Researcher: How can a small helical binder suit a site that mixes charged side chains, polar strand residues and hydrophobic patches? The target is a host attachment protein from Gammaproteobacteria.

Its sequence is: MEKTWIVVADSTHARIFYACNRVQPLTPVTELSFPEARLRTQDIYSDRPGRVFESADESRSAMEPPDVRDQQQHAFAREICEKLDAGRNQQKFAALMLVAPPAFLGAMRHSMNSQLGKMVEKNVQKNLVMEEESRIREYLFN

The starting minibinder, 63 residues long, is: MPMSKRDRYDFKSFARQYKMYLKLKRDGPAPFFDVAHFRRYRRFQVRYFRRRHPRELRRALAQ

Predicted structure:
């Protein structure tokens, strides 16, 4: 089995593991979290609808409200892919496995450069972020 | 008040990363641990858990 990094992520957390065989426990490499995904609905509503609507009759279409949650997902996916690209440049792995819910898996794939994307050997559309390492290994290799 | 399932997971993730951060102080730099990212993350997590679970937060930070 080639040196493999395994990314287990959702829109709020990412856990990166190393494996070089199917039987040994996964070795933690690093972990990232995106606490901004917990922005309160109150903060979002108070900053957006009333002020923009009130001030911009003819510039209404030019000031489309951003999808804060979608922008946050793409920002986190980019951050994950920057770590993966650093590992690739340091030759820490020859293969990648991505484990994430469908939408976030797509966001990570979208953020990858072509060199990184070519290394992805497996995509698993599940949220396993909360699972123990042994359970993740079972999902991937059995 | 017990932690929700989401809060319990978020707190465990924070504790793991804090342990990694402390290990950097003892053992030297780790190339894939982002210190600036963790410091920002710590501010958010401390603010969030101070209100909800102050005893658990204090215990985690005492290390």
């Amino acid at each position: 089995m080639e040196k493999t990094w395994i990314v287990v992520a959702d829109s709020t957390h990412a856990r990166i593991f190393y494996a070089c065989n199917r039987v040994q426990p996964l070795t933690p490499v690093t972990e990232l979290s995106f606490p901004e995904a917990r922005l309160r609905t109150q903060d979002i509503y108070s900053d957006r609808p009333g002020r923009v609507f009130e001030s911009a009759d003819e510039s209404r279409s030019a000031m489309e409200p951003p999808d804060v949650r979608d922008q946050q997902q793409h920002a986190f996916a980019r951050e994950i892919c920057e770590k993966l690209d650093a590992g690739r440049n340091q030759q820490k792995f020859a293969a990648l496995m991505l484990v994430a819910p469908p939408a976030f898996l797509g966001a990570m794939r979208h953020s990858m450069n072509s060199q990184l994307g070519k290394m992805v050997e497996k995509n698993v559309q599940k949220n396993l972020v909360m699972e123990e390492e042994s359970r993740i290994r079972e999902y991937l290799f059995n | 008040m017990p932690m929700s399932k989401r809060d319990r997971y978020d707190f465990k993730s924070f504790a793991r990363q804090y342990k990694m951060y402390l290990k950097l102080k003892r053992d030297g730099p780790a190339p894939f641990f982002d210190v600036a990212h963790f410091r920002r993350y710590r501010r958010f997590q401390v603010r969030y858990f101070r209100r909800r679970h102050p005893r658990e937060l204090r215990r985690a930070l005492a290390q």

Modeller: The structures and outcomes here are all computed predictions, and real binding may differ.

Researcher: Is binding gained or reduced with M20S?

Modeller: Neither; predicted binding is about the same. Binder M20, in the first helix, rests against target T30, while serine makes no lasting contact. That packing appears dispensable, and the starting design remains the running best.

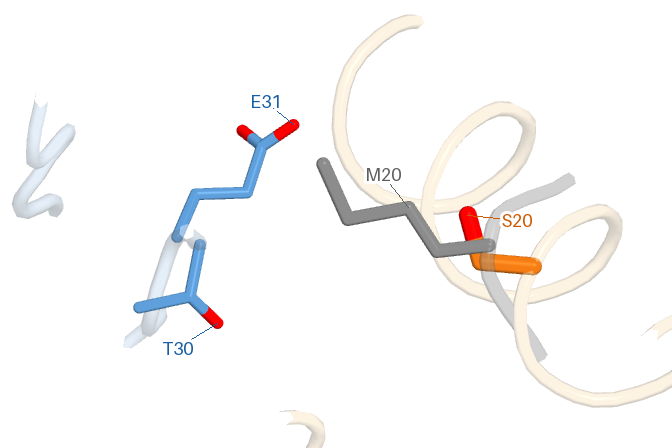
M20S is shown near target T30 and E31, with the old side chain gray, the new one orange and target residues blue. In every panel, a dashed line is a polar contact in that particular model; the discussion ignores those that don't recur across predictions.

Researcher: How would Y9F change engagement with the target?

Modeller: It leaves modelled engagement essentially unchanged. Either ring at this first-helix position lies against target H13, V129 and M130. Phenylalanine lacks tyrosine's hydrogen bond to the V129 backbone, so that bond seems to add little.

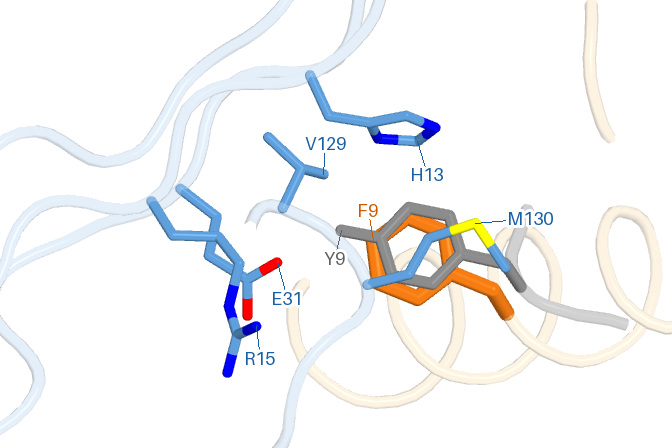
Y9F is shown with target H13, V129 and M130.

Researcher: Might the D10Y candidate bind better or more poorly?

Modeller: Far poorer binding is expected. Binder D10, in the first helix, hydrogen-bonds to target H13 and forms a salt bridge with target R38. With tyrosine, the binder has no reliable placement, probably because a bulky neutral ring cannot stand in for a compact carboxylate.

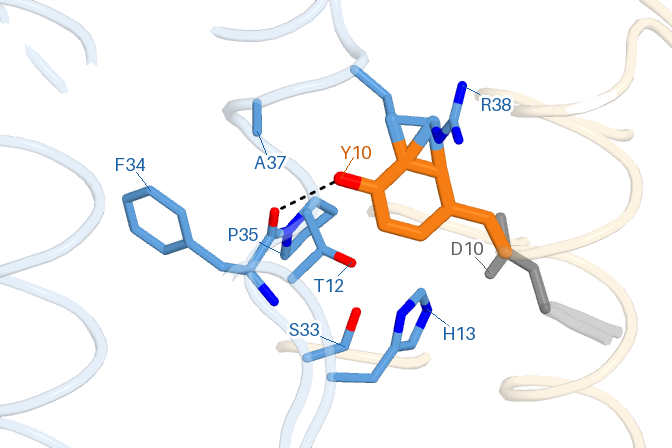
D10Y is shown with target T12, H13, S33 and R38.

Researcher: What happens to binding if we go with P31L?

Modeller: Nothing really; the prediction is roughly unchanged. Binder P31, in the loop, only grazes target Q90, and leucine finds no steady partner. Proline stays.

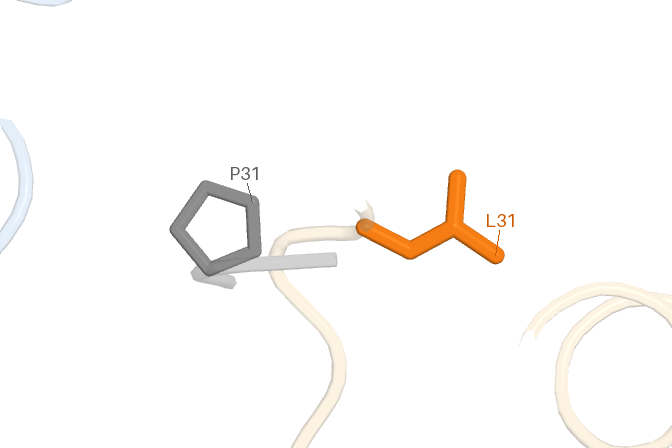
P31L is shown with the old binder laid onto the new pose.

Researcher: Is binding gained or reduced with Q45M?

Modeller: Gained, by a large predicted margin, and this candidate becomes the running best. Binder Q45, in the second helix, only brushes target P35 and R38, and methionine makes no persistent contact, so local contacts don't explain the result. Elsewhere, binder R6 gains a salt bridge to target D10 and packing against target R38 and M130. Binder D10 stops packing against R38, while binder S13 and Y41 lose hydrogen bonds to target H13 and S33, respectively.

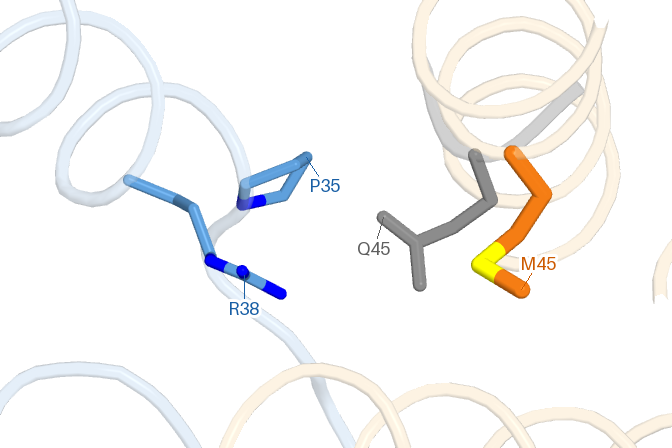
Q45M is shown with target P35 and R38.

Researcher: With M45 carried forward, how would Q17L change engagement?

Modeller: It weakens predicted engagement. Binder Q17, in the first helix, lies against target E31 and hydrogen-bonds to target S33. Leucine keeps the packing but cannot make that bond, and binder S13 loses its own bond to S33. This strand seems to prefer a polar partner.

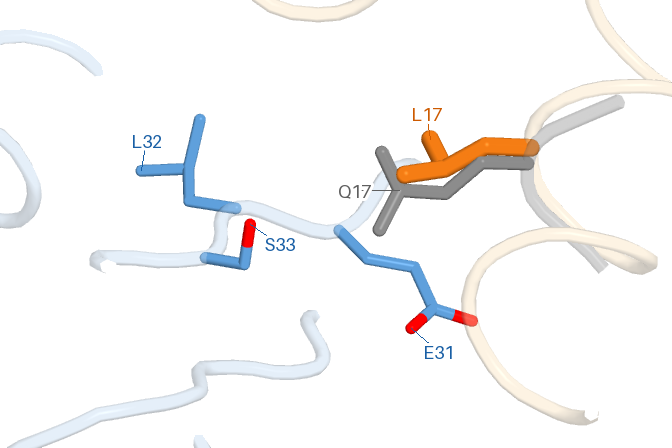
Q17L is shown with target E31, L32 and S33.

Researcher: Might Q17K be expected to bind differently from the running best?

Modeller: Yes, it is expected to bind far more poorly, with no dependable pose. Lysine might look suited to target E31, but it is longer than glutamine and cannot accept a hydrogen bond. Together with leucine, it suggests that the neutral amide is what fits here.

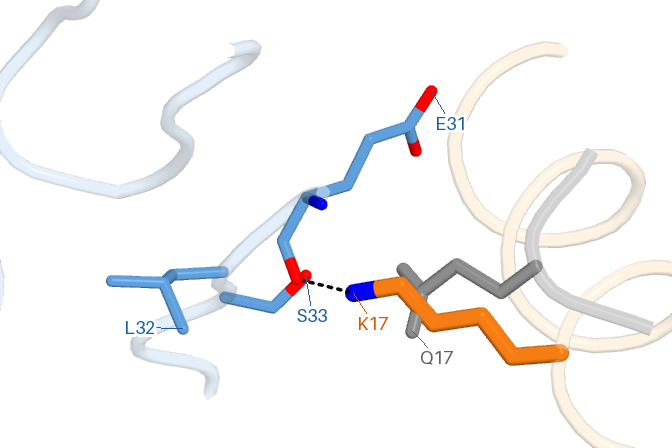
Q17K is shown beside target E31, L32 and S33.

Researcher: What happens to binding with Y41Q?

Modeller: Very little, in the prediction. Binder Y41, in the second helix, covers target S33 and P35, whereas glutamine reaches only S33. Binder F44 gains packing against target E36, and binder R6 loses its contacts with target D10 and M130. The ring seems optional, though the running best keeps it.

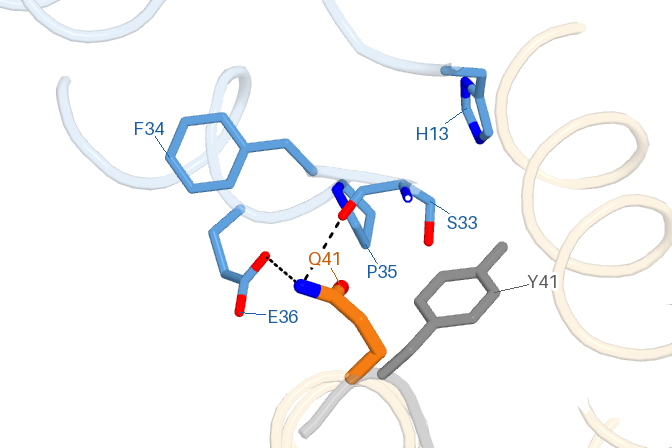
Y41Q is shown with target S33, P35 and E36.

Researcher: Is binding gained or reduced with F32S?

Modeller: Predicted binding is reduced. From the binder's loop, F32 nestles among target W5, V29, A86, G87, Q90 and K92, and its backbone hydrogen-bonds to target T30. Serine loses that bond and only skims the surface, presumably being too small and polar to cover this partly hydrophobic patch.

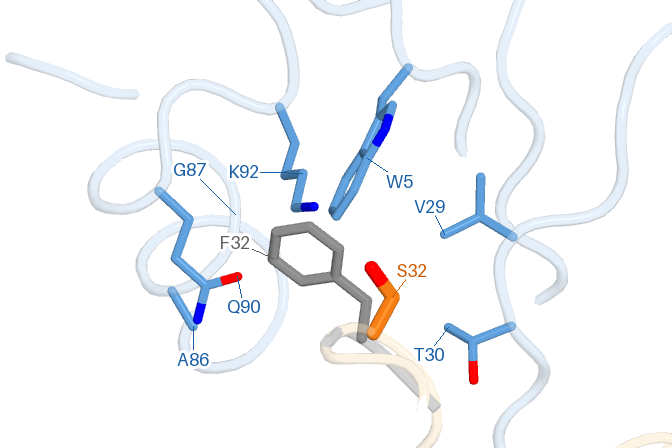
F32S is shown with target W5, V29, T30, A86 and Q90.

Researcher: How would F49L change engagement?

Modeller: It weakens modelled engagement. Binder F49, in the second helix, has only a glancing contact with target R38, and leucine has no stable one. Binder R6 ends up near the like charge of R38, and binder H37 stops packing against target S33. The effect may be indirect, since the position's own contacts hardly account for it.

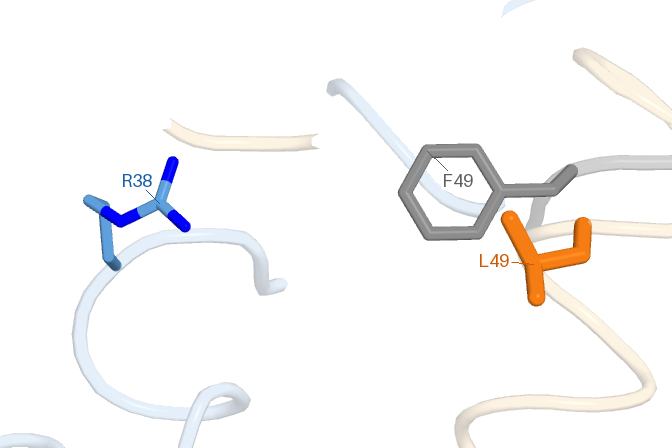
F49L is shown with target R38.

Researcher: Might the D7Y candidate bind better or more poorly?

Modeller: Much poorer binding is predicted. Binder D7, in the first helix, forms a salt bridge with target R38, and with tyrosine no trustworthy pose emerges. Alongside D10Y, this suggests that the arginine needs its acidic partners, although the added bulk could also matter.

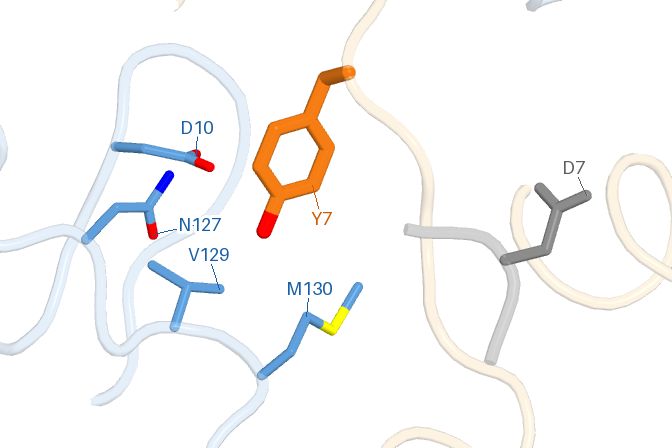
D7Y is shown with target D10, N127, V129 and M130, with the old binder laid onto the new pose.

Researcher: What happens if we go with Y9T?

Modeller: Predicted binding improves, and this replacement joins Q45M in the running best. Threonine keeps the packing against target H13 and M130 but gives up tyrosine's contacts with target V129. Binder S13 regains its hydrogen bond to H13, and binder R16 now packs against target E31, though the salt bridges from binder R6 and K12 to target D10 and E132 are lost. Since phenylalanine makes little difference, removing the ring may be what lets the helix settle better.

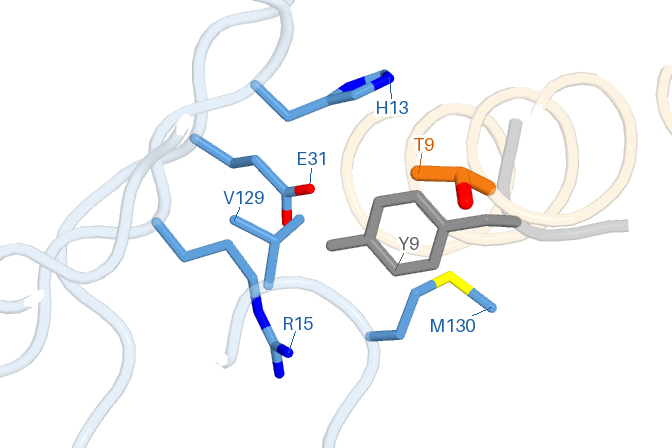
Y9T is shown with target H13, E31, V129 and M130.

Researcher: Is binding gained or reduced with S13F?

Modeller: Reduced, according to the prediction. Binder S13, in the first helix, hydrogen-bonds to target H13, E31 and S33. Phenylalanine trades those bonds for packing against target H13, R15, V129 and M130, while binder T9, R16 and H37 each lose some packing. The added surface apparently does not repay the loss of the polar network.

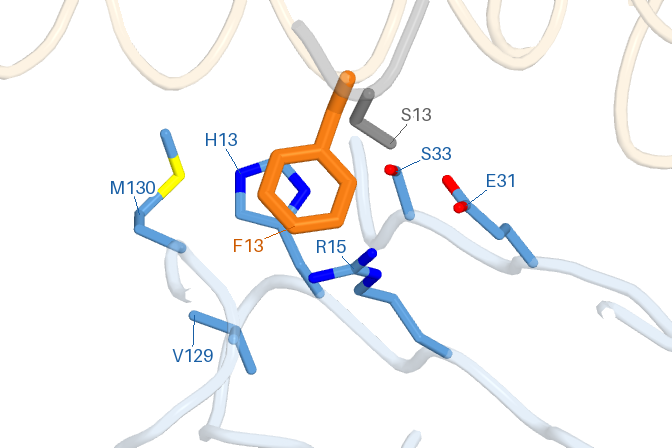
S13F is shown with target H13, R15, E31 and S33.

Researcher: How would T9Q change engagement?

Modeller: It leaves computed engagement about the same, so threonine stays. Glutamine lies against target H13 and M130 just as threonine does, which fits a preference for a polar side chain without a ring.

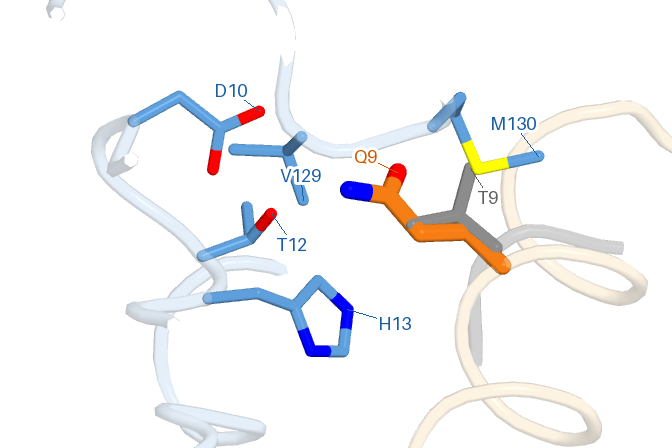
T9Q is shown with target H13, V129 and M130.

Researcher: Might F33I be expected to bind differently?

Modeller: Yes, poorer binding is expected. Both side chains at this loop position only brush target T30, but neighbouring binder F32 loses its packing against target A86. A new salt bridge from binder R40 to target E79, and packing of binder Y48 against target L39, apparently do not compensate. F33 may help shape the loop.

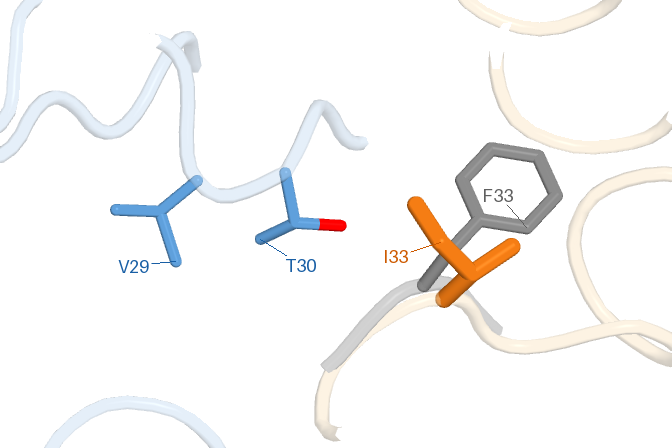
F33I is shown with target V29 and T30.

Researcher: What happens to binding with F33Y?

Modeller: Predicted binding gets far weaker. Tyrosine still only grazes target T30, but the binder shifts. Despite some new contacts, binder D7 loses its salt bridge to target R38, and binder T9 and H37 lose packing against target H13 and S33. Local contacts don't explain why a hydroxyl costs so much; perhaps the loop needs both the shape and the nonpolar character of phenylalanine.

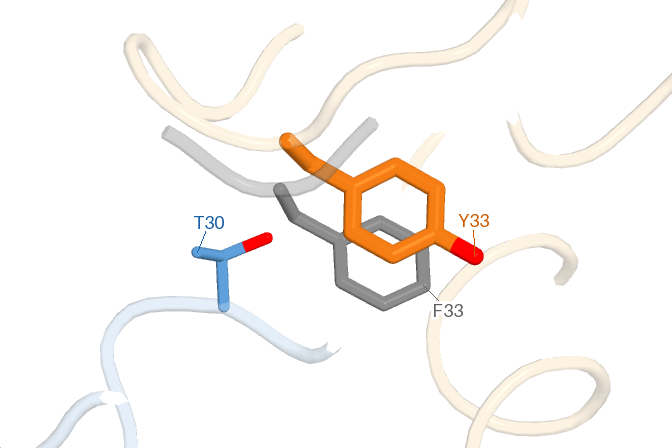
F33Y is shown with target T30.

Researcher: Which candidate is best overall?

Modeller: Y9T+Q45M, which has a confidently modelled interface and is predicted to bind far better than the start.

Its sequence is: MPMSKRDRTDFKSFARQYKMYLKLKRDGPAPFFDVAHFRRYRRFMVRYFRRRHPRELRRALAQ

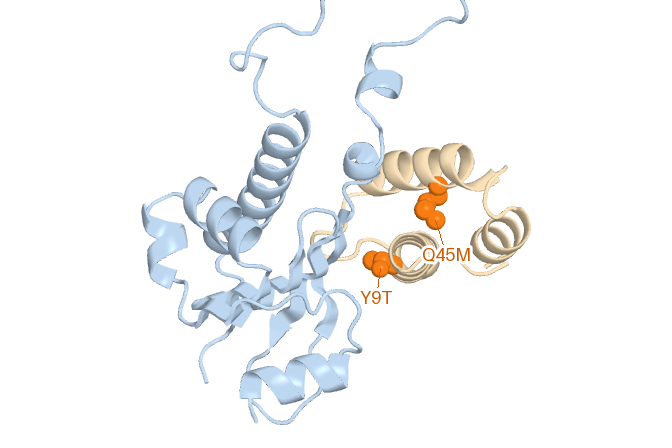
The final complex is shown with the target pale blue, the binder pale orange and the side chains from Y9T+Q45M as orange spheres.

Researcher: What does this target want from a binder?

Modeller: The predictions favor a polar face on the binder's first helix: aspartates at 7 and 10 for target R38, a small hydroxyl at 13 for target H13, E31 and S33, and an amide at 17 for S33. At binder position 9, threonine or glutamine is preferred to an aromatic ring. In the loop, they favor phenylalanine at 32 to cover the patch around target W5 and V29.

They also favor binder F33, M45 and F49, so little direct contact does not make a position free to change. Binder positions 20, 31 and 41 tolerate the replacements considered. The changes to avoid are tyrosine in place of the aspartates facing R38, a bulky ring at 13, leucine or lysine at 17, a small polar residue at 32, isoleucine or tyrosine at 33, and leucine at 49.